Researcher: The target is a DUF5348 domain-containing protein from Alicyclobacillus, possibly just one domain of it, and the binder is a 125-residue nanobody.

Target: MQRAVLRYLKEYDRWVAEVGEEMFSLHCGEGFELHMGRRKVPCRIEMGRTWYVIMEDIPLVLMQNRTYRISIDL

Starting nanobody: QVQLVESGGGSVQAGGSLRLSCAASGSTSSINTIGWFRQAPGKEREGVAALFKAIGKTYYADSVKGRFTVSLDNAKNTVYLQMNSLKPEDTALYYCAATTDLDVSLLSPEDYAYWGQGTQVTVSA

Predicted complex (target, then binder):
Amino acid sequence: MQRAVLRYLKEYDRWVAEVGEEMFSLHCGEGFELHMGRRKVPCRIEMGRTWYVIMEDIPLVLMQNRTYRISIDL
Amino acid sequence: QVQLVESGGGSVQAGGSLRLSCAASGSTSSINTIGWFRQAPGKEREGVAALFKAIGKTYYADSVKGRFTVSLDNAKNTVYLQMNSLKPEDTALYYCAATTDLDVSLLSPEDYAYWGQGTQVTVSA
């Protein structure tokens, strides 16, 4: 698992994980851990009508105008 | 297709400055990443700097941080590399490169699809 910065690219309608000088676009069904303070919460990104995540079995939409710290297998 | 043409190379004494230009033509709106690379005689081509346009973020090799700056002029479809405090070890053939792929190692030449022909930079002691 690598630490990454997750951000939304509006022009491409894609979530991208940044690891140093490397960029990785996320695909539907990919799992990661969202960092919430000291907690790391398992999530899975999905595409319905828009991008959303399943966080602890709850579907929700991440704010597209902010970045998130995550851990992900790339 | 995309064409890239570098200019601005030349000879300068150590401590001097040069500004390289990379003029892009063709389908420039499809380019998300522009990188600068260099190759000295007998060495492998190495990443120098890159711009990830979608977020406007720039990236630099450790050897050039604080001395080199990448900028973009959207109106001219031109990316610049401002090189300050030049050292003899900066002597190399400098290339501009671009890719449309969002999956990219920004300082790895293998991930770039479009290349210019290069411009020589020579820094004398």
């Amino acid at each position: 698992m690598q630490r990454a910065v997750l951000r939304y690219l509006k022009e491409y309608d894609r979530w991208v994980a940044e690891v140093g000088e490397e960029m990785f676009s996320l695909h539907c069904g990919e799992g990661f851990e969202l960092h919430m303070g000291r907690r790391k919460v398992p999530c899975r990104i999905e595409m319905g009508r828009t991008w959303y995540v399943i966080m602890e079995d709850i579907p929700l939409v991440l704010m597209q105008n902010r970045t998130y710290r995550i851990s992900i297998d790339l | 297709q995309v064409q890239l043409v570098e200019s601005g190379g030349g000879s300068v004494q150590a401590g001097g400055s040069l500004r390289l230009s990379c003029a892009a033509s063709g389908s420039t709106s499809s380019i998300n990443t522009i990188g600068w690379f260099r190759q000295a005689p007998g060495k492998e081509r190495e990443g120098v700097a890159a711009l990830f346009k979608a977020i406007g973020k720039t990236y630099y090799a450790d050897s050039v941080k604080g001395r080199f700056t990448v900028s973009l002029d959207n109106a001219k479809n031109t990316v610049y590399l401002q090189m300050n405090s030049l050292k003899p070890e900066d002597t190399a053939l400098y290339y501009c490169a671009a890719t449309t792929d969002l999956d990219v190692s920004l300082l790895s030449p293998e991930d770039y699809a479009y290349w210019g022909q290069g411009t020589q930079v020579t820094v004398s002691a």

Where is the site?

Modeller: It spans the target's strand residues R7, L9, R14, V16, E18 and E22 to S25, with E11, Y12, G20 and E21 in loops. Numbering runs sequentially along each chain, without an antibody scheme. Every residue we discuss from 32 upward is the binder's, and the lower numbers are the target's. All structures and binding effects here are model predictions, not experimental findings.

Researcher: The starting design is our template. In CDR3, S105 grazes E21 and E22, and L107 rests on E21. How does S105H+L107R change affinity?

Modeller: It probably lowers it sharply. H105 packs on E22, and R107 forms a salt bridge with E21. However, Y59 loses its packing on E18 and L106 leaves M23, which may cost more than the charge pair gains.

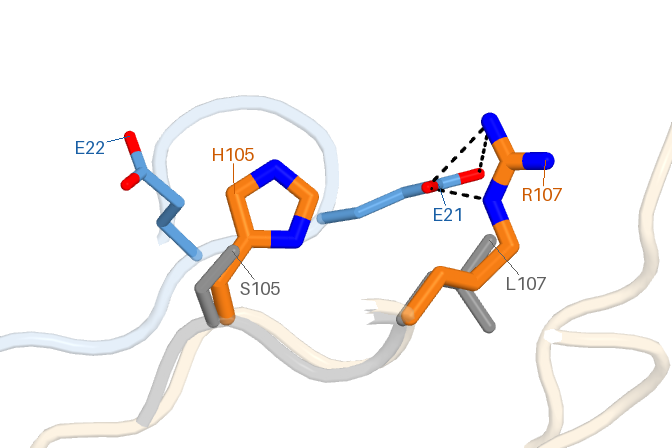
S105H+L107R beside target E21 and E22, with old side chains gray, new ones orange and target residues blue. In every panel, a dashed line is a polar contact in that particular model; the text goes by what most predictions agree on, which may be fewer bonds.

Researcher: N32 in CDR1 hydrogen-bonds to Y12, F52 in CDR2 covers L9 and M23, D103 in CDR3 hydrogen-bonds to S25, and S105 skims E21 and E22. If I introduce N32D+F52Y+D103W+S105T, does binding go down?

Modeller: Yes, it is predicted to drop steeply, with no reliable binding pose. Tryptophan may be too bulky beside S25, but no single mutation can be blamed.

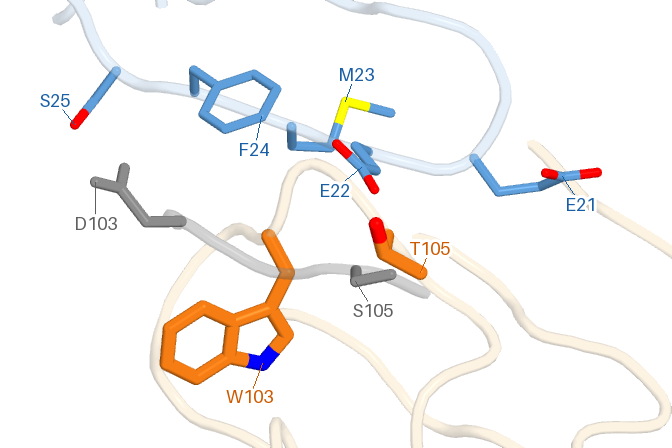
D103W and S105T overlaid on the template's pose, near target E21 to S25.

Researcher: Y59 in CDR2 hydrogen-bonds to E18 and touches E21 and M23. In CDR3, L102 lies against L9, Y12 and R14, V104 pairs backbones with M23, and S105 barely reaches the target. Does Y59N+L102Y+V104Y+S105N attach better?

Modeller: No, it is expected to attach far less well, and its placement is uncertain. Tyrosines may crowd the space that leucine and valine fill.

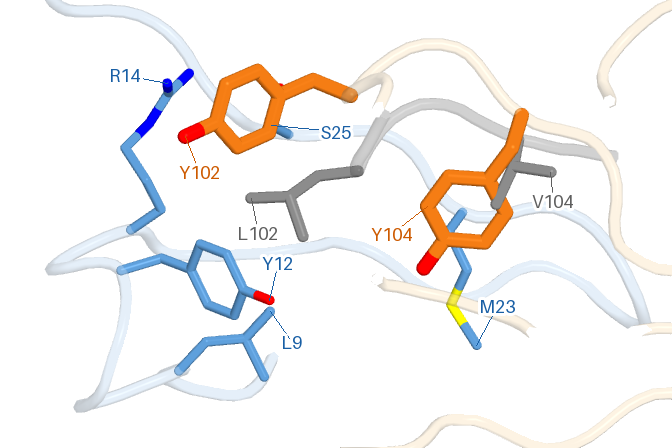
L102Y and V104Y overlaid on the template's pose, near target L9, Y12, R14 and M23.

Researcher: I55 in CDR2 packs on R7, while D103 hydrogen-bonds to both the side chain and backbone of S25. Where does I55L+D103T land relative to the template?

Modeller: Above it in the predictions, so this mutant becomes the template. L55 reaches L9 as well as R7. T103 keeps only the backbone bond to S25 but adds packing on F24, and A54 gains Y12. Extra nonpolar contact plausibly explains the gain, though either mutation could be responsible.

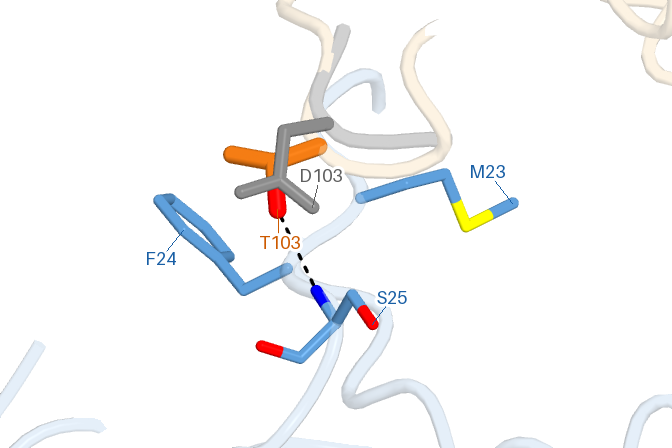
D103T beside target M23, F24 and S25.

Researcher: Besides those L55 and T103 contacts, L102 sits on L9, Y12 and R14. L106 in CDR3 pairs backbones with E21 and packs on E21 and M23. Does L55Y+L102V+T103I+L106Y leave binding unchanged?

Modeller: No, predicted binding falls a long way, and no dependable pose emerges. Valine may be too short at 102, and isoleucine lacks threonine's hydroxyl, but the cause is unresolved.

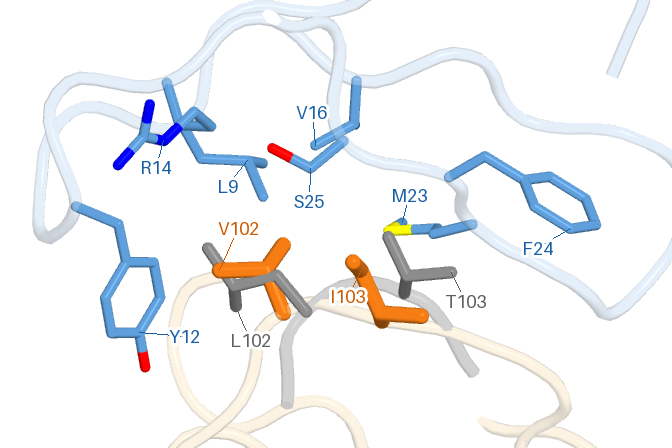
L102V and T103I with target L9, Y12, R14, F24 and S25.

Researcher: F52 spans L9 and M23, and L106 lies on E21 and M23. How does F52L+L106F change affinity?

Modeller: It probably lowers it. F106 keeps the backbone bond and adds E22, but L52 no longer reaches L9. A54 also loses L9, and Y59 loses M23 and its hydrogen bond to E18. Leucine may cover this hydrophobic patch less well than the ring at 52.

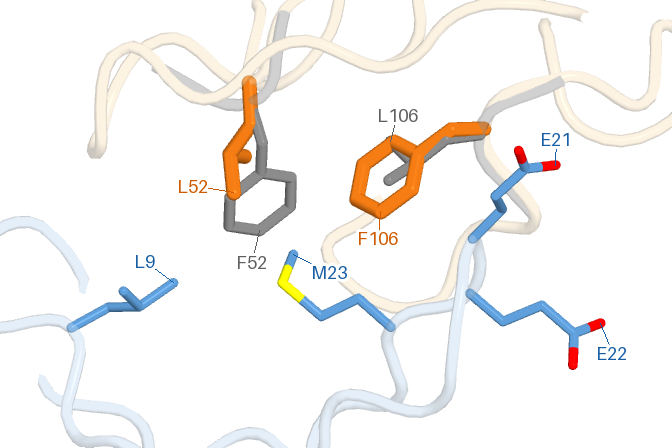
F52L+L106F with target L9, E21, E22 and M23.

Researcher: In the template N32 packs on Y12, L55 on R7 and L9, V104 on M23 and L107 on E21. With N32L+L55A+V104A+L107M, does binding go down?

Modeller: Yes, the prediction is a large drop, without a trustworthy pose. The alanines remove carbon that covered L9 and M23, which could be the reason.

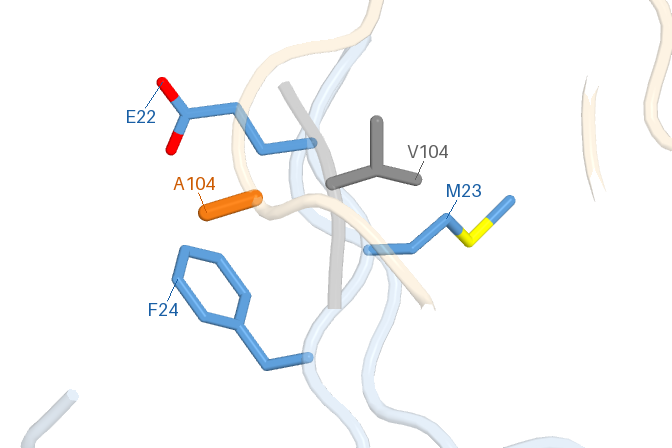
V104A overlaid on the template's pose, near target E22, M23 and F24.

Researcher: D101 in CDR3 has no steady contact. L55 touches R7 and L9, T103 touches F24 and S25, and L106 touches E21 and M23. Does the binder attach better after L55I+D101S+T103N+L106F?

Modeller: No, it is modelled as attaching less well. I55 loses L9, and N103 keeps the S25 backbone bond but loses F24. S101 stays clear of the target, while F106 adds E22 and Y59 again loses its E18 bond. Giving up the packing gained at 55 and 103 is a likely cost.

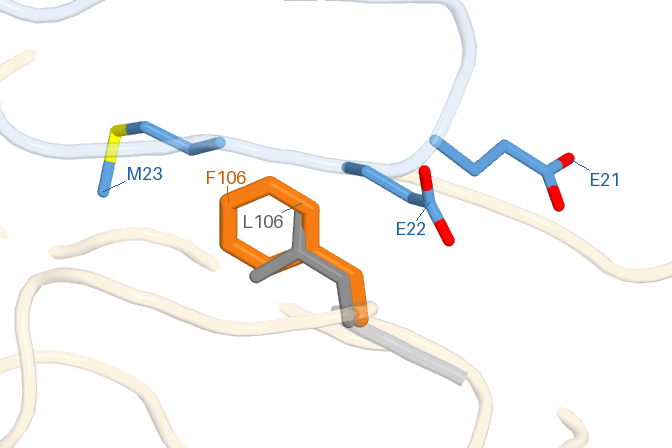
L106F against target E21, E22 and M23.

Researcher: F52 covers L9 and M23, and nearby A54 meets L9 and Y12. Where does F52L+A54V land?

Modeller: Far below the template, as computed. V54 keeps alanine's partners, but L52 again loses L9, and both Y59 and V104 stop packing on M23. This strengthens the suspicion that the ring at 52 supports the surrounding contacts.

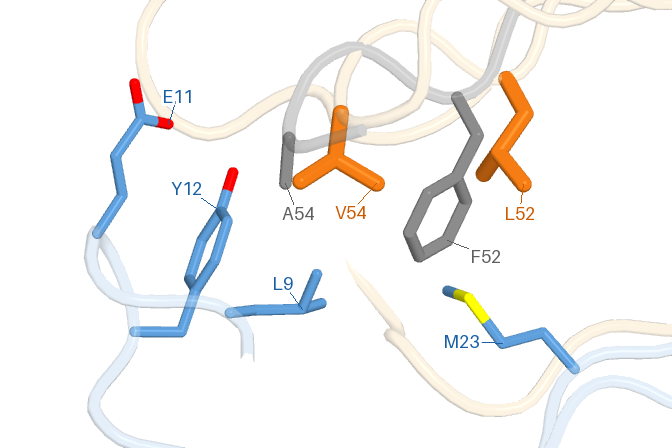
F52L+A54V with target L9, E11, Y12 and M23.

Researcher: G56 in CDR2 has no steady partner, F52 and L55 share L9, and T103 meets F24 and S25. Does F52L+L55I+G56D+T103D leave binding unchanged?

Modeller: No, expected binding goes down greatly, and the pose is unresolved. The mutations at 52, 55 and 103 each install a residue that previously lacked contact with L9 or F24. Losing glycine might also strain the loop.

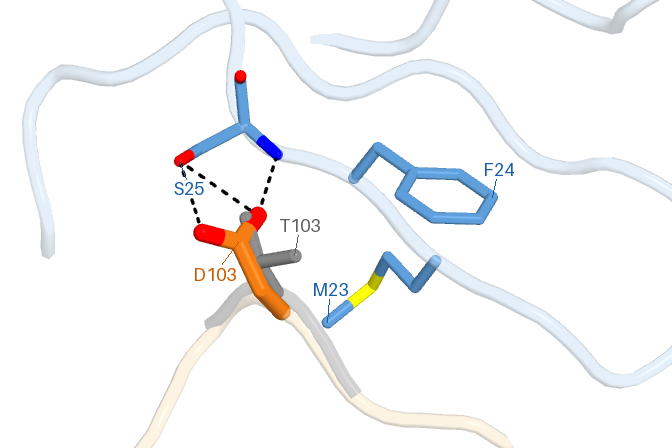
T103D near target M23, F24 and S25.

Researcher: Y59 hydrogen-bonds to E18, and both it and L106 pack on E21 and M23. How does Y59R+L106Y change affinity?

Modeller: It probably lowers it a great deal. R59 forms a salt bridge with E21 and a hydrogen bond to the G20 backbone, while Y106 keeps the backbone pairing and touches E22. Neither packs on M23, nor does V104 any longer, and A54 and L102 leave L9. Polar gains seem a poor trade for that hydrophobic coverage.

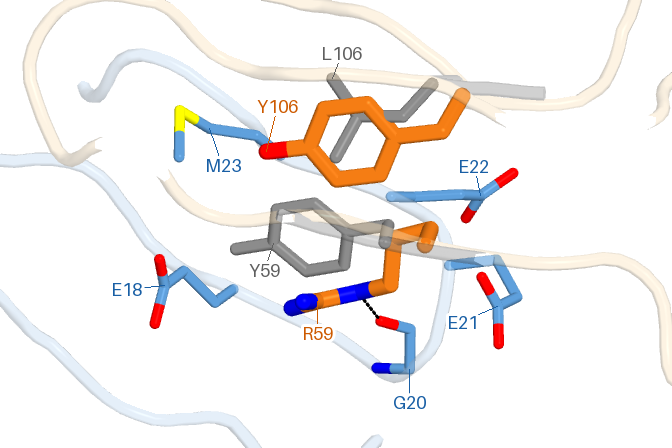
Y59R+L106Y with target E18, G20, E21, E22 and M23.

Researcher: F52 and Y59 both contact M23, T103 lies by F24 and S25, and S105 brushes E21 and E22. If I introduce F52M+Y59H+T103H+S105H, does binding go down?

Modeller: Yes, it is predicted to fall heavily, with no convincing placement. Replacing both aromatics over M23 may contribute, though there are no reliable contacts to confirm it.

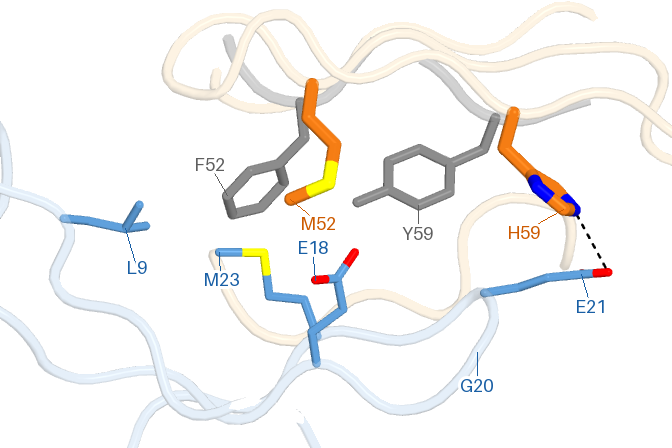
F52M and Y59H near target L9, E18, E21 and M23.

Researcher: N32 rests on Y12, A54 on L9 and Y12, and L106 on E21 and M23, while D101 has no lasting partner. Does N32T+A54V+D101S+L106F attach better?

Modeller: Yes, it is predicted to attach better, and it becomes the template. T32 keeps Y12, V54 trades L9 for E11, and S101 still makes no steady contact. F106 spreads over E21, E22 and M23, retaining the backbone bond. S105 gains a hydrogen bond to E22 and L102 shifts from L9 to M23, although Y59 loses M23 and its E18 bond.

Broader packing may explain the gain. V54, S101 and F106 all appeared in weaker mutants too, so their value seems to depend on context, and T32's share is unknown.

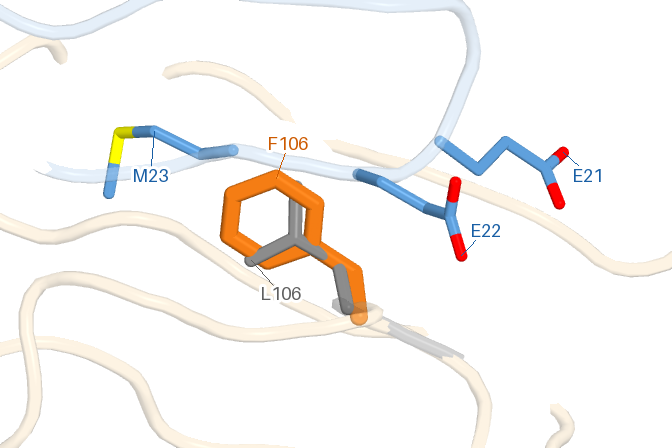
L106F beside target E21, E22 and M23.

Researcher: Now L55 packs on R7 and L9, L102 on Y12, R14 and M23, and F106 on E21 to M23, while S105 bonds to E22. Where does L55V+L102A+S105R+F106Y land?

Modeller: Far below the template in the modelling, with no credible pose. Shortening both leucines could leave gaps that an arginine near the glutamates cannot offset.

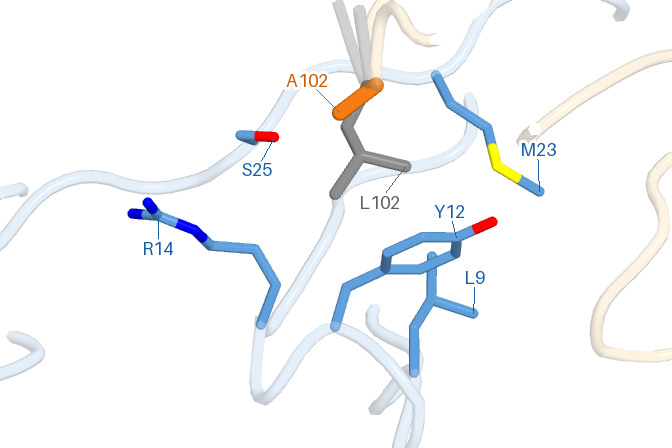
L102A with target L9, Y12, R14 and M23.

Researcher: V54 touches E11 and Y12, L102 meets Y12, R14 and M23, and S105 and F106 hold the E21 to M23 stretch. Does V54N+L102Q+S105V+F106P leave binding unchanged?

Modeller: No, computed binding drops severely, and the placement is uncertain. Proline has no backbone NH and may disturb the pairing with E21, valine cannot replace serine's hydroxyl, and two nonpolar contacts turn polar. Any of these could matter.

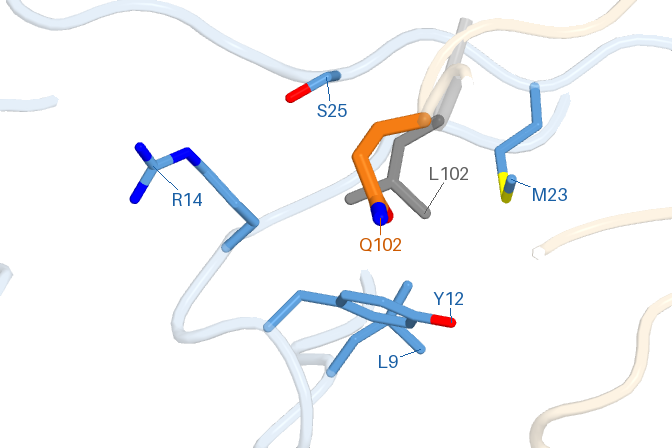
L102Q overlaid on the template's pose, near target Y12, R14 and M23.

Researcher: V104 packs on M23 and pairs with its backbone, while L107 now only grazes E21. How does V104L+L107Y change affinity?

Modeller: It probably lowers it. Y107 packs on E21, and L104 keeps the backbone bond but loses the M23 packing. L102 also leaves M23, gaining a backbone bond to S25, and Y59 leaves E21. Valine's compact, branched shape may suit this strand pairing better.

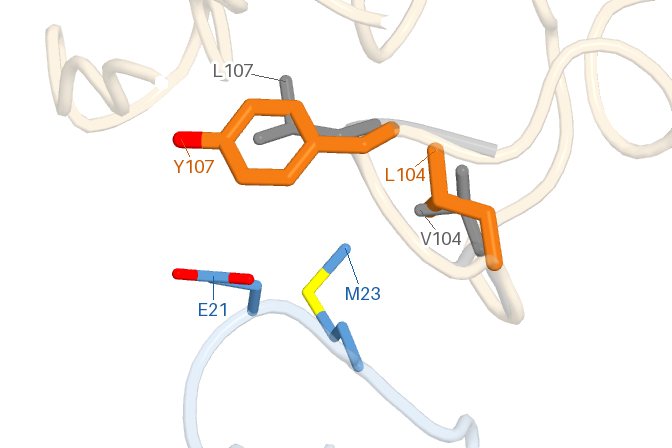
V104L+L107Y with target E21 and M23.

Researcher: Y59 now packs only on E21, and S105 packs on and hydrogen-bonds to E22. With Y59N+S105N, does binding go down?

Modeller: Yes, it is expected to drop. N105 preserves both interactions, but N59 hardly reaches E21. Losing the ring's packing is the likelier cost, even though K57 no longer sits near the like-charged R7.

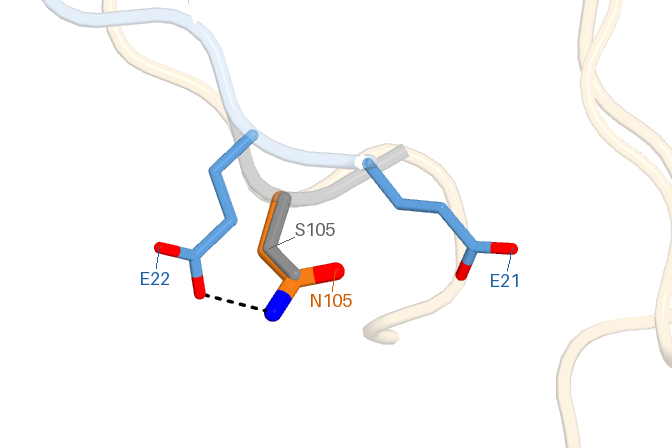
S105N beside target E21 and E22.

Researcher: V54 lies on E11 and Y12, and T103 packs on F24 and bonds to the S25 backbone. Does V54P+T103F attach better?

Modeller: No, it is predicted to attach much less well. P54 trades E11 for L9, and F103 touches F24 but loses the S25 bond. K57 and Y59 gain contact with E18, yet L102 and V104 lose their M23 packing. The large ring may displace CDR3, or proline may reshape CDR2.

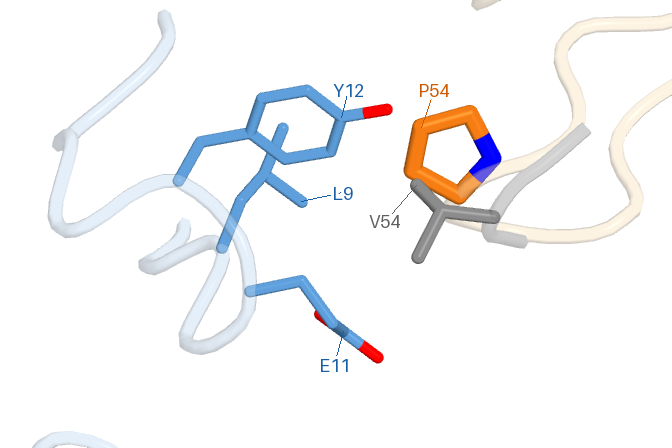
V54P near target L9, E11 and Y12.

Researcher: V54 meets E11 and Y12, Y59 rests on E21, L102 touches Y12, R14 and M23, and L107 skims E21. Where does V54L+Y59F+L102E+L107I land?

Modeller: Far below the template by prediction, with no settled pose. Glutamate might pair with R14, but it would put a charge beside Y12 and M23. That is a plausible penalty, though the other mutations could contribute.

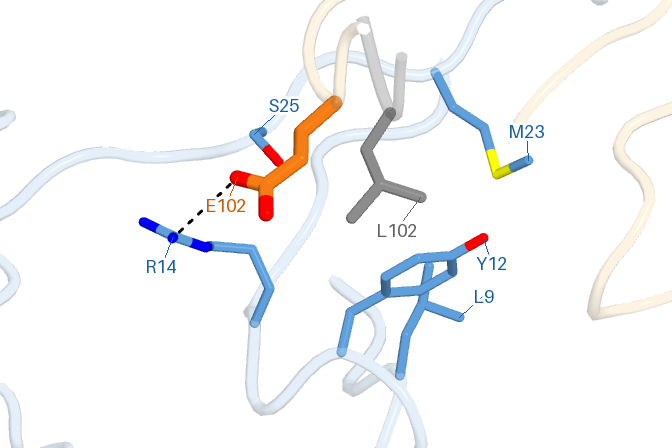
L102E near target Y12, R14 and M23.

Researcher: Which design is best overall?

Modeller: The one carrying N32T+A54V+I55L+D101S+D103T+L106F. It is predicted to bind far better than the start, with a confidently modelled interface.

Final nanobody: QVQLVESGGGSVQAGGSLRLSCAASGSTSSITTIGWFRQAPGKEREGVAALFKVLGKTYYADSVKGRFTVSLDNAKNTVYLQMNSLKPEDTALYYCAATTSLTVSFLSPEDYAYWGQGTQVTVSA

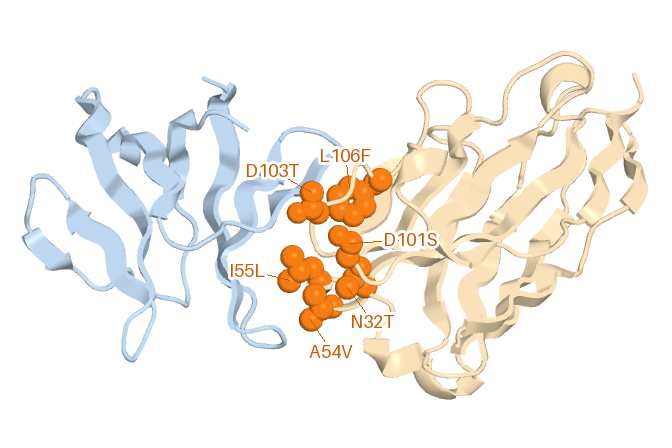
The final complex, with the target pale blue, the binder pale orange and side chains that differ from the start as orange spheres.

Researcher: What does this target want from a binder?

Modeller: The predictions favor nonpolar coverage of its L9, Y12 and M23, with CDR3 paired along its backbone. In CDR2, that means phenylalanine at 52, a compact nonpolar residue at 54, leucine at 55 and tyrosine at 59. K57 supplies a salt bridge to E18, and T32 in CDR1 rests on Y12.

In CDR3, they favor leucine at 102, threonine at 103 for both F24 and S25, valine at 104, a small hydrogen-bonding residue at 105 facing E22, and phenylalanine at 106 in the right company. The backbone bonds from 104 to M23 and from 106 to E21 should be preserved.

They disfavor shrinking 52, replacing L102, adding bulk at 103 or 104, and gaining salt bridges to E21 at the expense of M23 packing. Every mutant changes several residues, so these preferences are inferred from combinations.